Side-chain swaps in a minibinder against a UPF0125 protein

A phenylalanine, the only one in the target sequence, lies on a strand at one end of the binding site on UPF0125 protein FZO89_16185 from Gammaproteobacteria. The site continued across neighbouring strands and loops to an arginine-rich helix, and a 92-residue helical minibinder was modelled against it. All structures and binding effects described here were computed, and experiments would be needed to confirm them.

Target sequence: MRVQVIRAWRERFEAQELDLPEGANVADALAATRIAQAGLAGYAIHGERTTRDAPLHHGDRLELLEPLLADPKDNRRRRARAQADKPAR

Starting binder: NPLDNFTDEQLDIIFDILKAKIVVYFEQTAEEYADSPAVVKLAKKLIRKVKKEAKKFAGLSAREKVEALQEVFQEASAEIDAVIDEVEAAEQ

Backbone model:
């Protein structure tokens, strides 16, 4: 069966077509893909959240999800807001 | 502008990916604030709202869908941050 693995970076889009055995799952696609997997927040199939154990079918699009707040600046802003709500020492 | 780097076909896929990322974001917020019923309830409501709003954008161009969903997320994130701020202030 044929499946597509996609990862959308901030400025680039990577896609890979895979031929997998019938009955393969998400974990099998992850083992076969050359697309980088470090730092993922999760997985989806056609925009719907899924897990490593979920079955794949012919024509599925597996999407590797970046964390939405990967920007360290956003994390600092959230931390700074929490600090401002507390009394000064 | 990062969206200038993508074709319309890629932007349609990015829209689906963005929707899923937003669901993850609010699921993780609910887990982080599991002891606050107000935050958990709002996080679940915002997940439902994002999915509902995303359906309304189906008739827009690929770029417009992504931009509209980004705006929905920005407003939803600000709403839950305000509730988080209230909860944290009350703990002081």
């Amino acid at each position: 069966m044929r499946v597509q693995v996609i990862r959308a970076w901030r400025e680039r889009f990577e896609a890979q077509e895979l031929d997998l055995p019938e009955g393969a799952n998400v974990a099998d696609a992850l083992a076969a893909t050359r697309i980088a997997q470090a730092g993922l927040a999760g997985y989806a199939i056609h925009g719907e959240r899924t897990t490593r154990d979920a079955p794949l079918h012919h024509g599925d699009r597996l999407e590797l999800l970046e964390p939405l707040l990967a920007d360290p600046k956003d994390n600092r802003r959230r931390r700074a807001r929490a600090q401002a709500d507390k009394p000064a020492r | 502008n990062p969206l200038d780097n993508f074709t319309d076909e890629q932007l349609d896929i990015i829209f689906d990916i963005l929707k899923a990322k937003i669901v993850v974001y609010f699921e993780q917020t609910a887990e982080e604030y599991a002891d606050s019923p107000a935050v958990v309830k709002l996080a679940k409501k915002l997940i439902r709202k994002v999915k509902k709003e995303a359906k309304k954008f189906a008739g827009l161009s690929a770029r417009e869908k992504v931009e509209a969903l980004q705006e929905v997320f920005q407003e939803a994130s600000a709403e839950i941050d305000a509730v988080i701020d209230e909860v944290e202030a009350a703990e002081q």

Each variant was compared with the parent, meaning the best design up to that point. Swapped residues always belong to the binder.

1. Proline went in place of Ile14, which lay against target Phe13, and aspartate in place of Glu27, which paired with target Arg49. The variant ranked worse. Asp27 kept the salt bridge, but Pro14 had no stable contact and the binder shifted. Proline lacks a backbone amide hydrogen and may have disturbed the first helix.

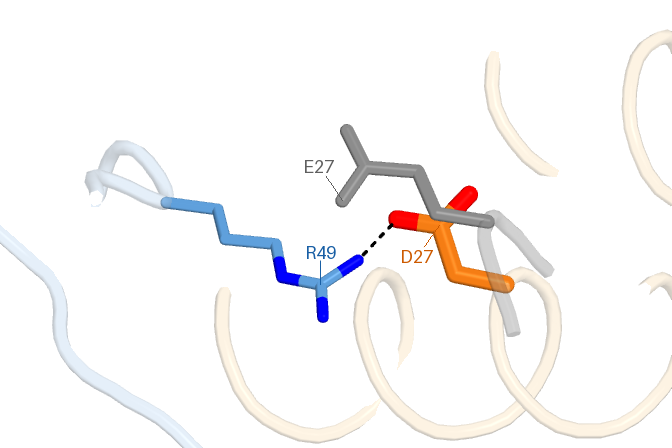
Aspartate in place of Glu27 beside target Arg49, with the old side chain gray, the new one orange and target residues blue, as in all close-ups. In every panel, a dashed line is a polar contact in that particular model; the text goes by what most predictions agree on, which may be fewer bonds.

2. Glutamate was put in place of Asp16, the salt-bridge partner of target Arg61, and glycine in place of Ala20, which rested on target Leu65. The pair was predicted to diminish binding. Glu16 lost the bridge despite keeping the charge, and Gly20 only grazed Leu65. Either loss could have been responsible.

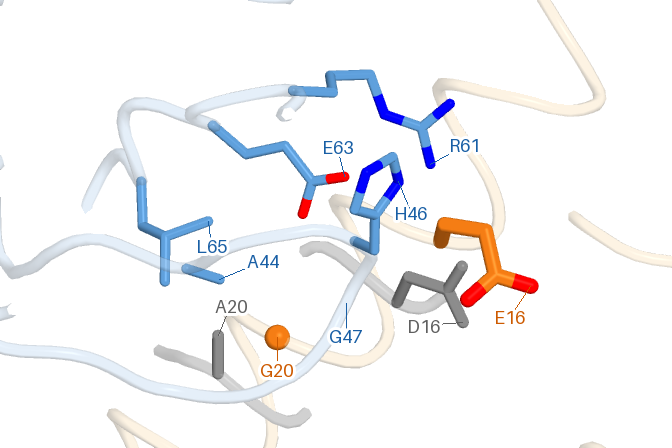
Glutamate in place of Asp16 and glycine in place of Ala20, with target Gly47, Arg61 and Leu65.

3. This variant had tyrosine in place of Lys21, which lay along target Leu65, Glu66 and Leu68, and tryptophan in place of Phe73, another neighbour of Leu68. It was a predicted loss. Tyr21 reached target Ala41 and Pro67, but the binder moved, and neither new ring nor binder Ile22 packed against Leu68. The added bulk may have displaced the binder from that leucine.

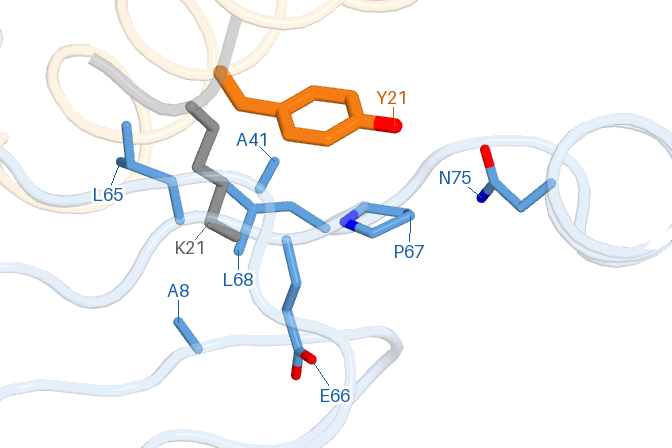
Tyrosine in place of Lys21, with target Ala41, Leu65, Glu66, Pro67 and Leu68.

4. Glutamate in place of Asp16, the partner of target Arg61, was combined with glutamine in place of Tyr25, whose ring met target Leu68. The swaps were predicted to be harmful. In a shifted pose the Arg61 bridge was again missing, and Gln25 hardly reached Leu68. A polar amide probably covered leucine less well than a ring.

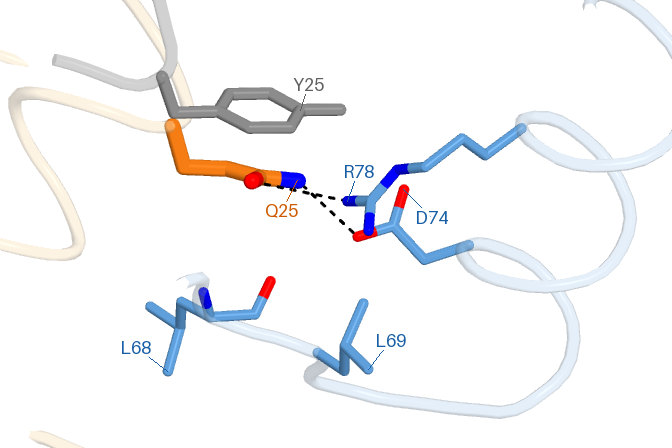
Glutamine in place of Tyr25, with target Leu68 and Arg78.

5. Isoleucine stood in place of Lys19, which paired with target Glu48, and asparagine in place of Lys21, beside target Leu65, Glu66 and Leu68. The variant was predicted to destabilize the complex. The binder shifted, with Asn21 still touching both leucines and hydrogen-bonding to the Glu66 backbone. Ile19 found no lasting partner, making the lost charge pair the likelier cause.

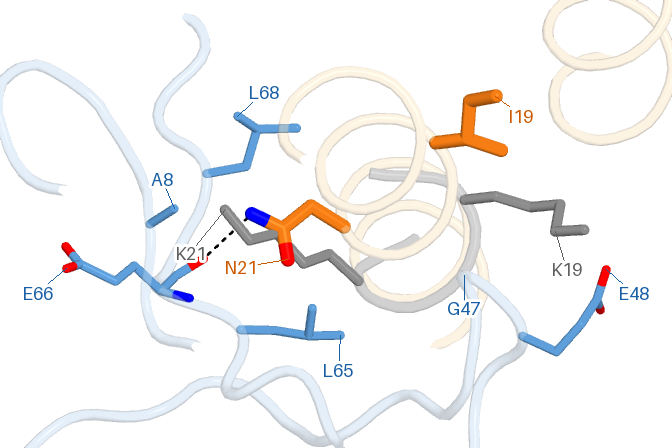
Asparagine in place of Lys21 and isoleucine in place of Lys19, with target Glu48, Leu65, Glu66 and Leu68.

6. Alanine was put in place of Phe6, which covered target Glu11, Arg12 and Phe13, and proline in place of Lys21, over the target's Leu65 stretch. The result ranked far worse. No reliable binding pose emerged, so contacts could not be read. Removing a large ring and putting proline within a helix were both plausible causes.

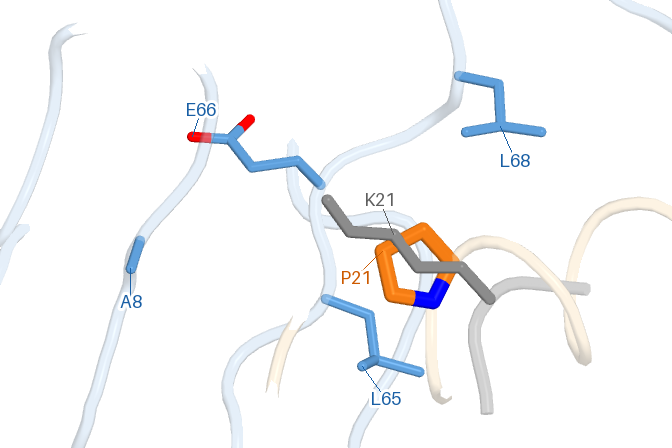
Proline in place of Lys21, with target Leu65, Glu66 and Leu68.

7. Lysine went in place of Ile17, which leaned on target Glu63, and tryptophan in place of Lys21, next to target Leu65, Glu66 and Leu68. The predicted loss was large, and the binder could not be placed with confidence. Although lysine might pair with glutamate, burying its charge or accommodating tryptophan may have cost too much.

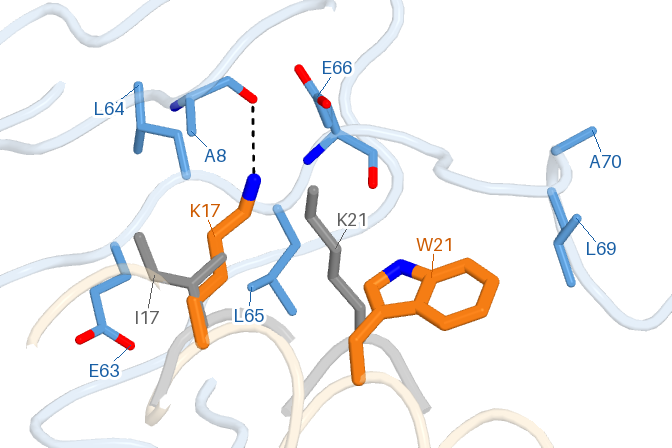
Tryptophan in place of Lys21 and lysine in place of Ile17, with target Glu63, Leu65 and Glu66.

8. Asparagine in place of Lys21 came with phenylalanine in place of Tyr25; both old residues touched target Leu68. The pair was predicted to be harmless, ranking about level with the parent. The pose moved, Asn21 again bonded to the target's Glu66 backbone, and Phe25 met Leu68 and target Arg78. The tolerance of asparagine here cast further suspicion on Ile19 in variant 5.

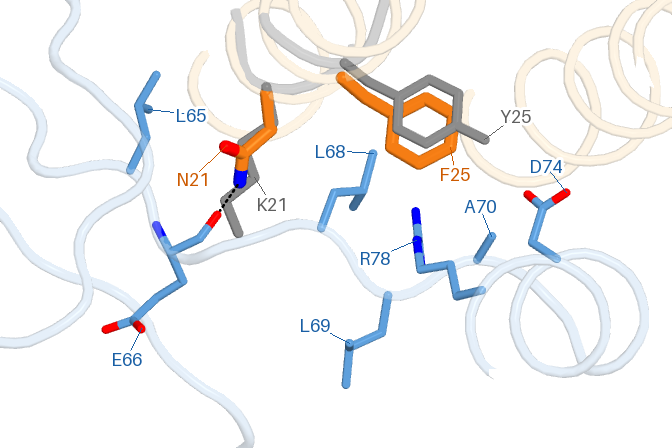
Asparagine in place of Lys21 and phenylalanine in place of Tyr25, with target Glu66, Leu68 and Arg78.

9. Valine was put in place of Phe6, which spanned target Glu11 to Phe13, and aspartate in place of Glu27, the partner of target Arg49. This ranked worse. Asp27 retained its bridge, whereas Val6 was apparently too short to hold the target. The binder also shifted, bringing its Asp81 near the like charge of target Asp74.

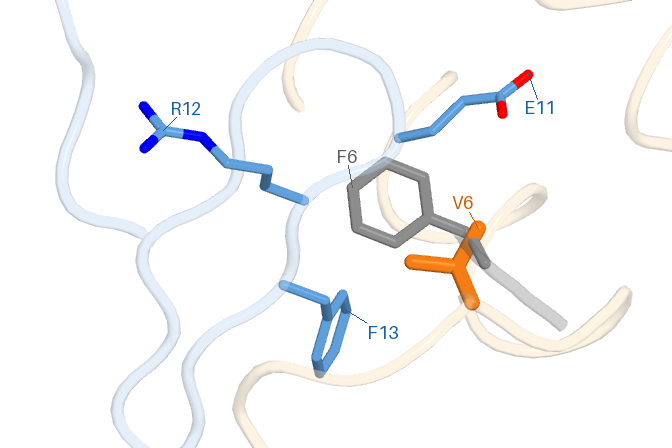
Valine in place of Phe6 near target Glu11, Arg12 and Phe13, with the old binder overlaid on the new pose.

10. Leucine went in place of Ile13, which sat against target Ile6, Phe13 and Arg61, and isoleucine in place of Leu18, which brushed target Leu68. These swaps were predicted to diminish binding. Leu13 kept all three neighbours, and Ile18 lost only a marginal contact. The contacts offered little explanation, though side-chain branching may have mattered.

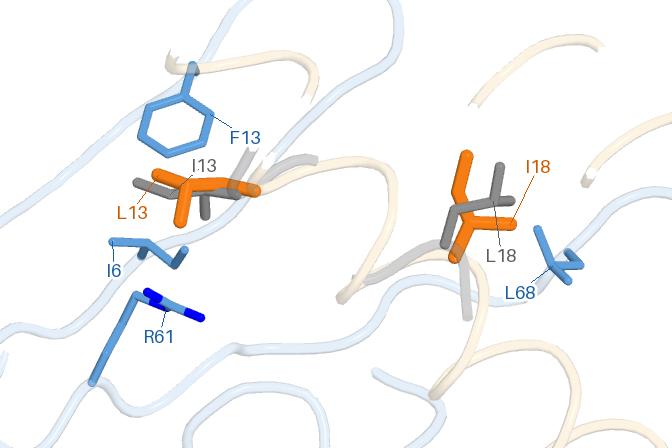
Leucine in place of Ile13 and isoleucine in place of Leu18, with target Ile6, Phe13, Arg61 and Leu68.

11. Glycine stood in place of Lys21, along target Leu65, Glu66 and Leu68, and glutamine in place of Glu32, which had no regular partner. The pair was predicted to boost binding, and both swaps entered the parent. The new residues only skimmed the target, but binder Ile14, Asp16 and Tyr25 gained contacts with target Ala8, Gly47 and Arg78, respectively. The helix may have settled more favorably, though neither swap could be credited alone.

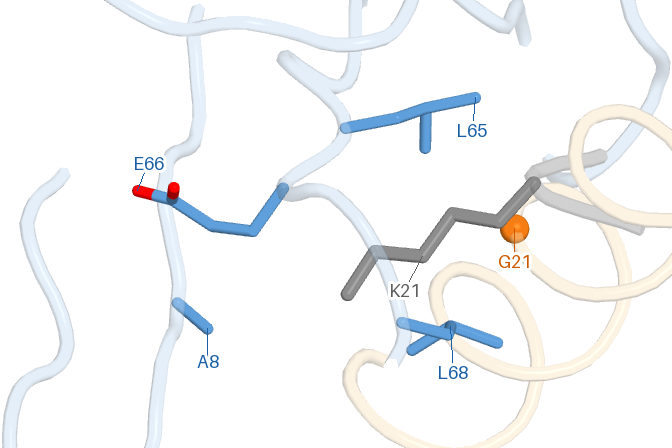
Glycine in place of Lys21, with target Leu65, Glu66 and Leu68.

12. Tyrosine was put in place of Asn5, which grazed target Glu11, and glutamate in place of Asp16, which touched target Gly47 and paired with Arg61. The variant was predicted to be harmful. Tyr5 lay against Glu11, but the Arg61 bridge vanished, as did that between binder Lys19 and target Glu48. Glutamate had now lost the Arg61 pairing with three different companion swaps, suggesting that it was too long.

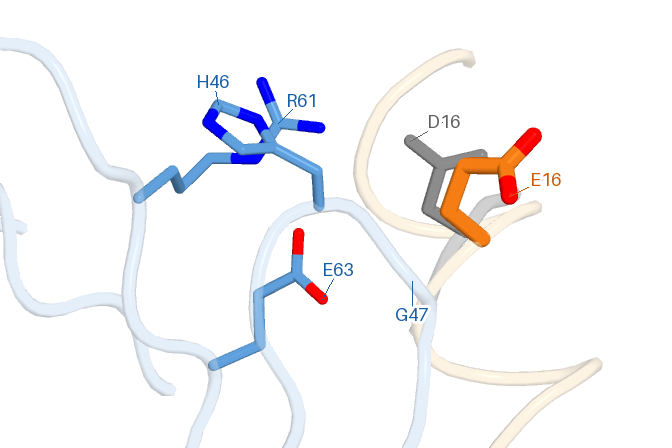
Glutamate in place of Asp16, with target His46, Gly47, Arg61 and Glu63.

13. Leucine went in place of Val24, which met target Ala41 and Arg49, and phenylalanine in place of Tyr25, which touched target Leu68 and hydrogen-bonded to Arg78. The variant was predicted to stabilize the complex and became the parent. Leu24 additionally reached target Leu65, Phe25 kept both neighbours without the hydrogen bond, and binder Val23 met Arg49. Fuller nonpolar packing by leucine was a plausible reason, although it was never tested alone.

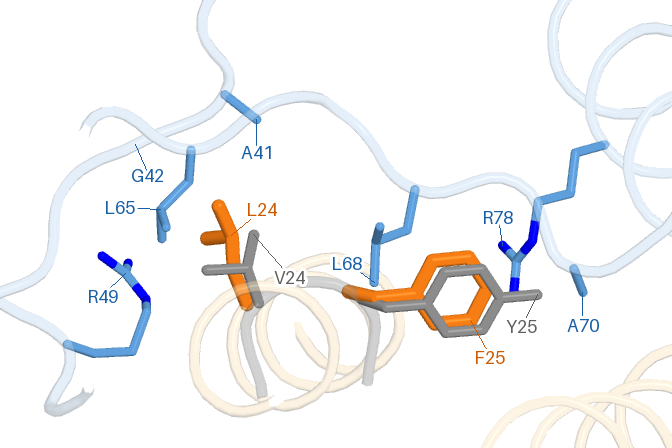
Phenylalanine in place of Tyr25 and leucine in place of Val24, with target Ala41, Arg49, Leu65, Leu68 and Arg78.

14. This variant had glutamine in place of Leu24, set among target Ala41, Arg49 and Leu65, and tyrosine in place of Phe73, which covered target Leu68, Leu69 and Ala70. It ranked far worse. Gln24 hydrogen-bonded to Arg49 and the Ala41 backbone but left Leu65, while Tyr73 lost Leu69. The new polar bonds apparently could not replace the nonpolar contacts.

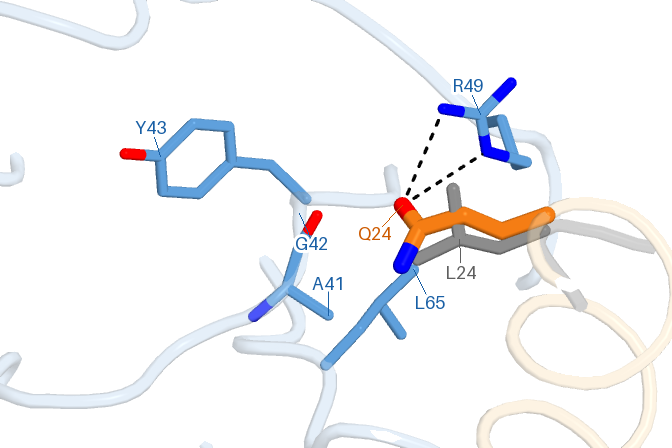
Glutamine in place of Leu24, with target Ala41, Arg49 and Leu65.

15. The same positions, facing the same target residues, received tyrosine in place of Leu24 and alanine in place of Phe73. A large loss was predicted. Tyr24 bonded to the target's Ala41 backbone but missed Leu65, Ala73 lost hold of the target, and binder Lys19 lost its salt bridge. Uncovering the target's leucines was again a likely cost.

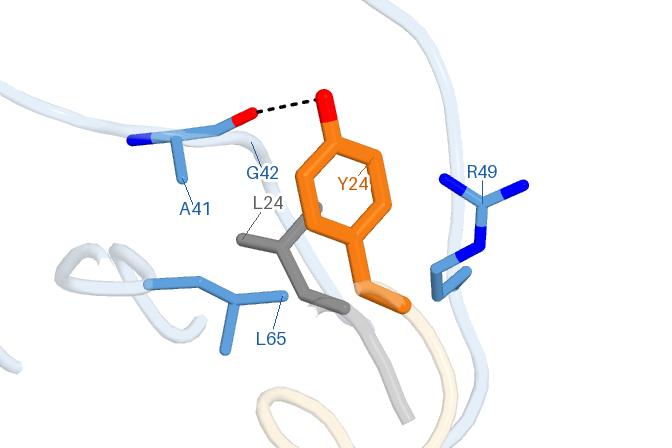
Tyrosine in place of Leu24, with target Ala41, Arg49 and Leu65.

16. Phenylalanine went in place of Tyr33 and methionine in place of Ile80, neither of which touched the target consistently. The swaps were predicted to be harmless but brought no clear gain, so the parent was kept. Both new residues likewise made no stable contact, which probably explained the indifference.

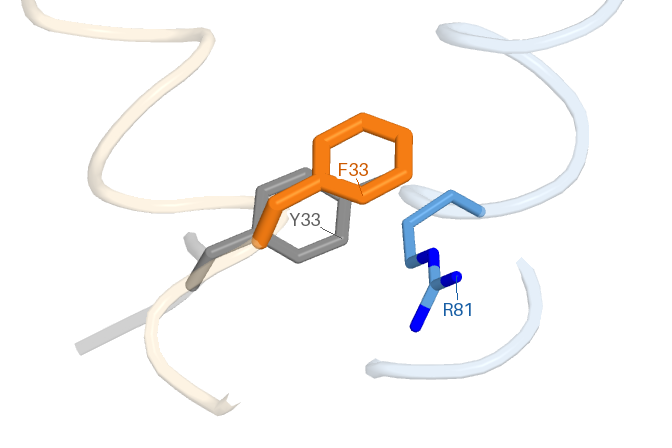
Phenylalanine in place of Tyr33, with target Arg81.

17. Methionine stood in place of Phe6, over target Glu11, Arg12 and Phe13, and proline in place of Ile14, against target Ala8 and Phe13. The pair was predicted to diminish binding sharply. Each new residue retained only Phe13, and binder Gln10 lost its contact with that ring. Thinner packing and a strained helix may both have contributed.

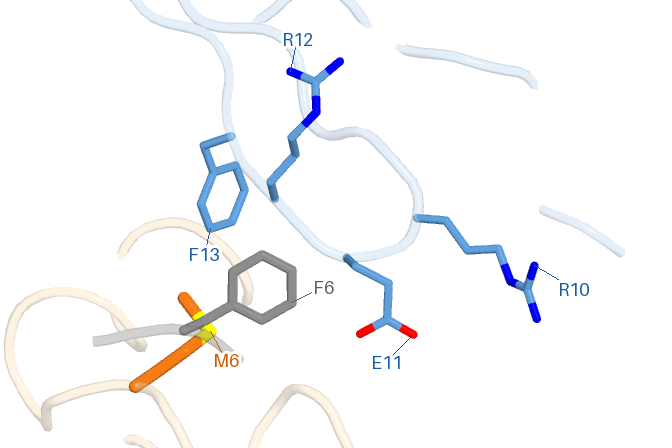
Methionine in place of Phe6, with target Glu11, Arg12 and Phe13.

18. Glutamate was put in place of both Gly21, which skimmed target Leu65 and Leu68, and Gln32, which brushed target Arg81. The predicted effect was neutral, and the parent remained. Glu21 lay against both leucines and bonded to the target's Glu66 backbone, while Glu32 had no partner and binder Asp16 left target Gly47. Glycine therefore seemed not to be essential.

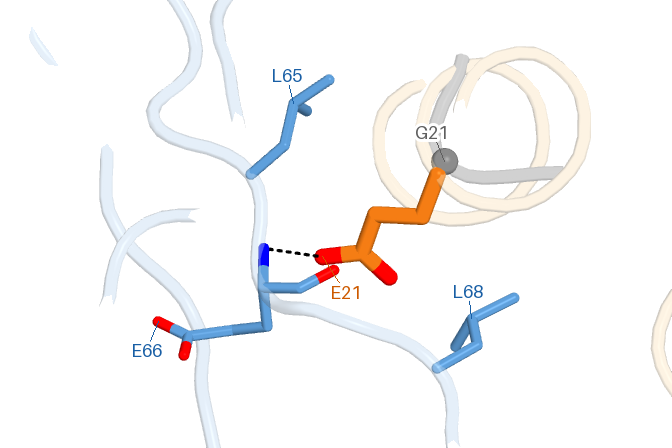
Glutamate in place of Gly21, with target Leu65, Glu66 and Leu68.

19. Valine went in place of both Ile17, against target Glu63, and Ala20, against target Gly47 and Leu65. The variant ranked far worse. Both valines kept those neighbours and Val20 added target Arg49, but binder Ile14 and Asp16 lost target Ala8 and Gly47, respectively. A branched residue at position 20 may have wedged the helix away, although shortening Ile17 could also have mattered.

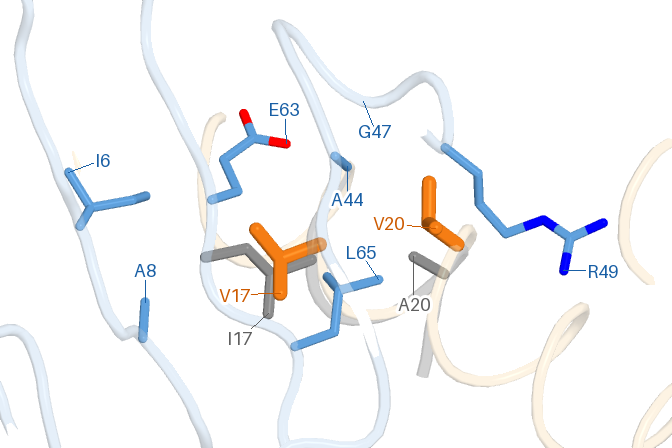
Valine in place of both Ala20 and Ile17, with target Gly47, Arg49, Glu63 and Leu65.

The best design was variant 13, which carried Gly21, Leu24, Phe25 and Gln32. It ranked better than the starting binder, and its interface was predicted with confidence.

Final binder: NPLDNFTDEQLDIIFDILKAGIVLFFEQTAEQYADSPAVVKLAKKLIRKVKKEAKKFAGLSAREKVEALQEVFQEASAEIDAVIDEVEAAEQ

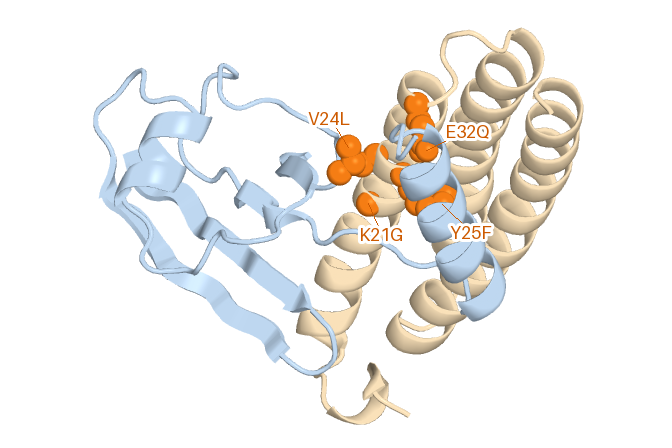
The final complex, with the target pale blue, the binder pale orange and side chains that differ from the start as orange spheres.

The predictions favored a helix joining two nonpolar patches, although paired swaps left each individual preference an inference. Around target Phe13, they favored phenylalanine at binder position 6 and isoleucines at 13, 14 and 17. Around target Leu65 and Leu68, they favored a small alanine at 20, leucine at 24, an aromatic ring at 25 and phenylalanine at 73. Binder Asp16, Lys19 and Glu27 supplied complementary charges to target Arg61, Glu48 and Arg49.

Position 21 accepted glycine, asparagine or glutamate, and positions 33 and 80 tolerated conservative swaps. The predictions argued against proline in the first helix, large rings at 21, glutamate at 16, loss of the charge at 19, smaller residues at 6 or 73, and trading contact with the target's leucines for hydrogen bonds.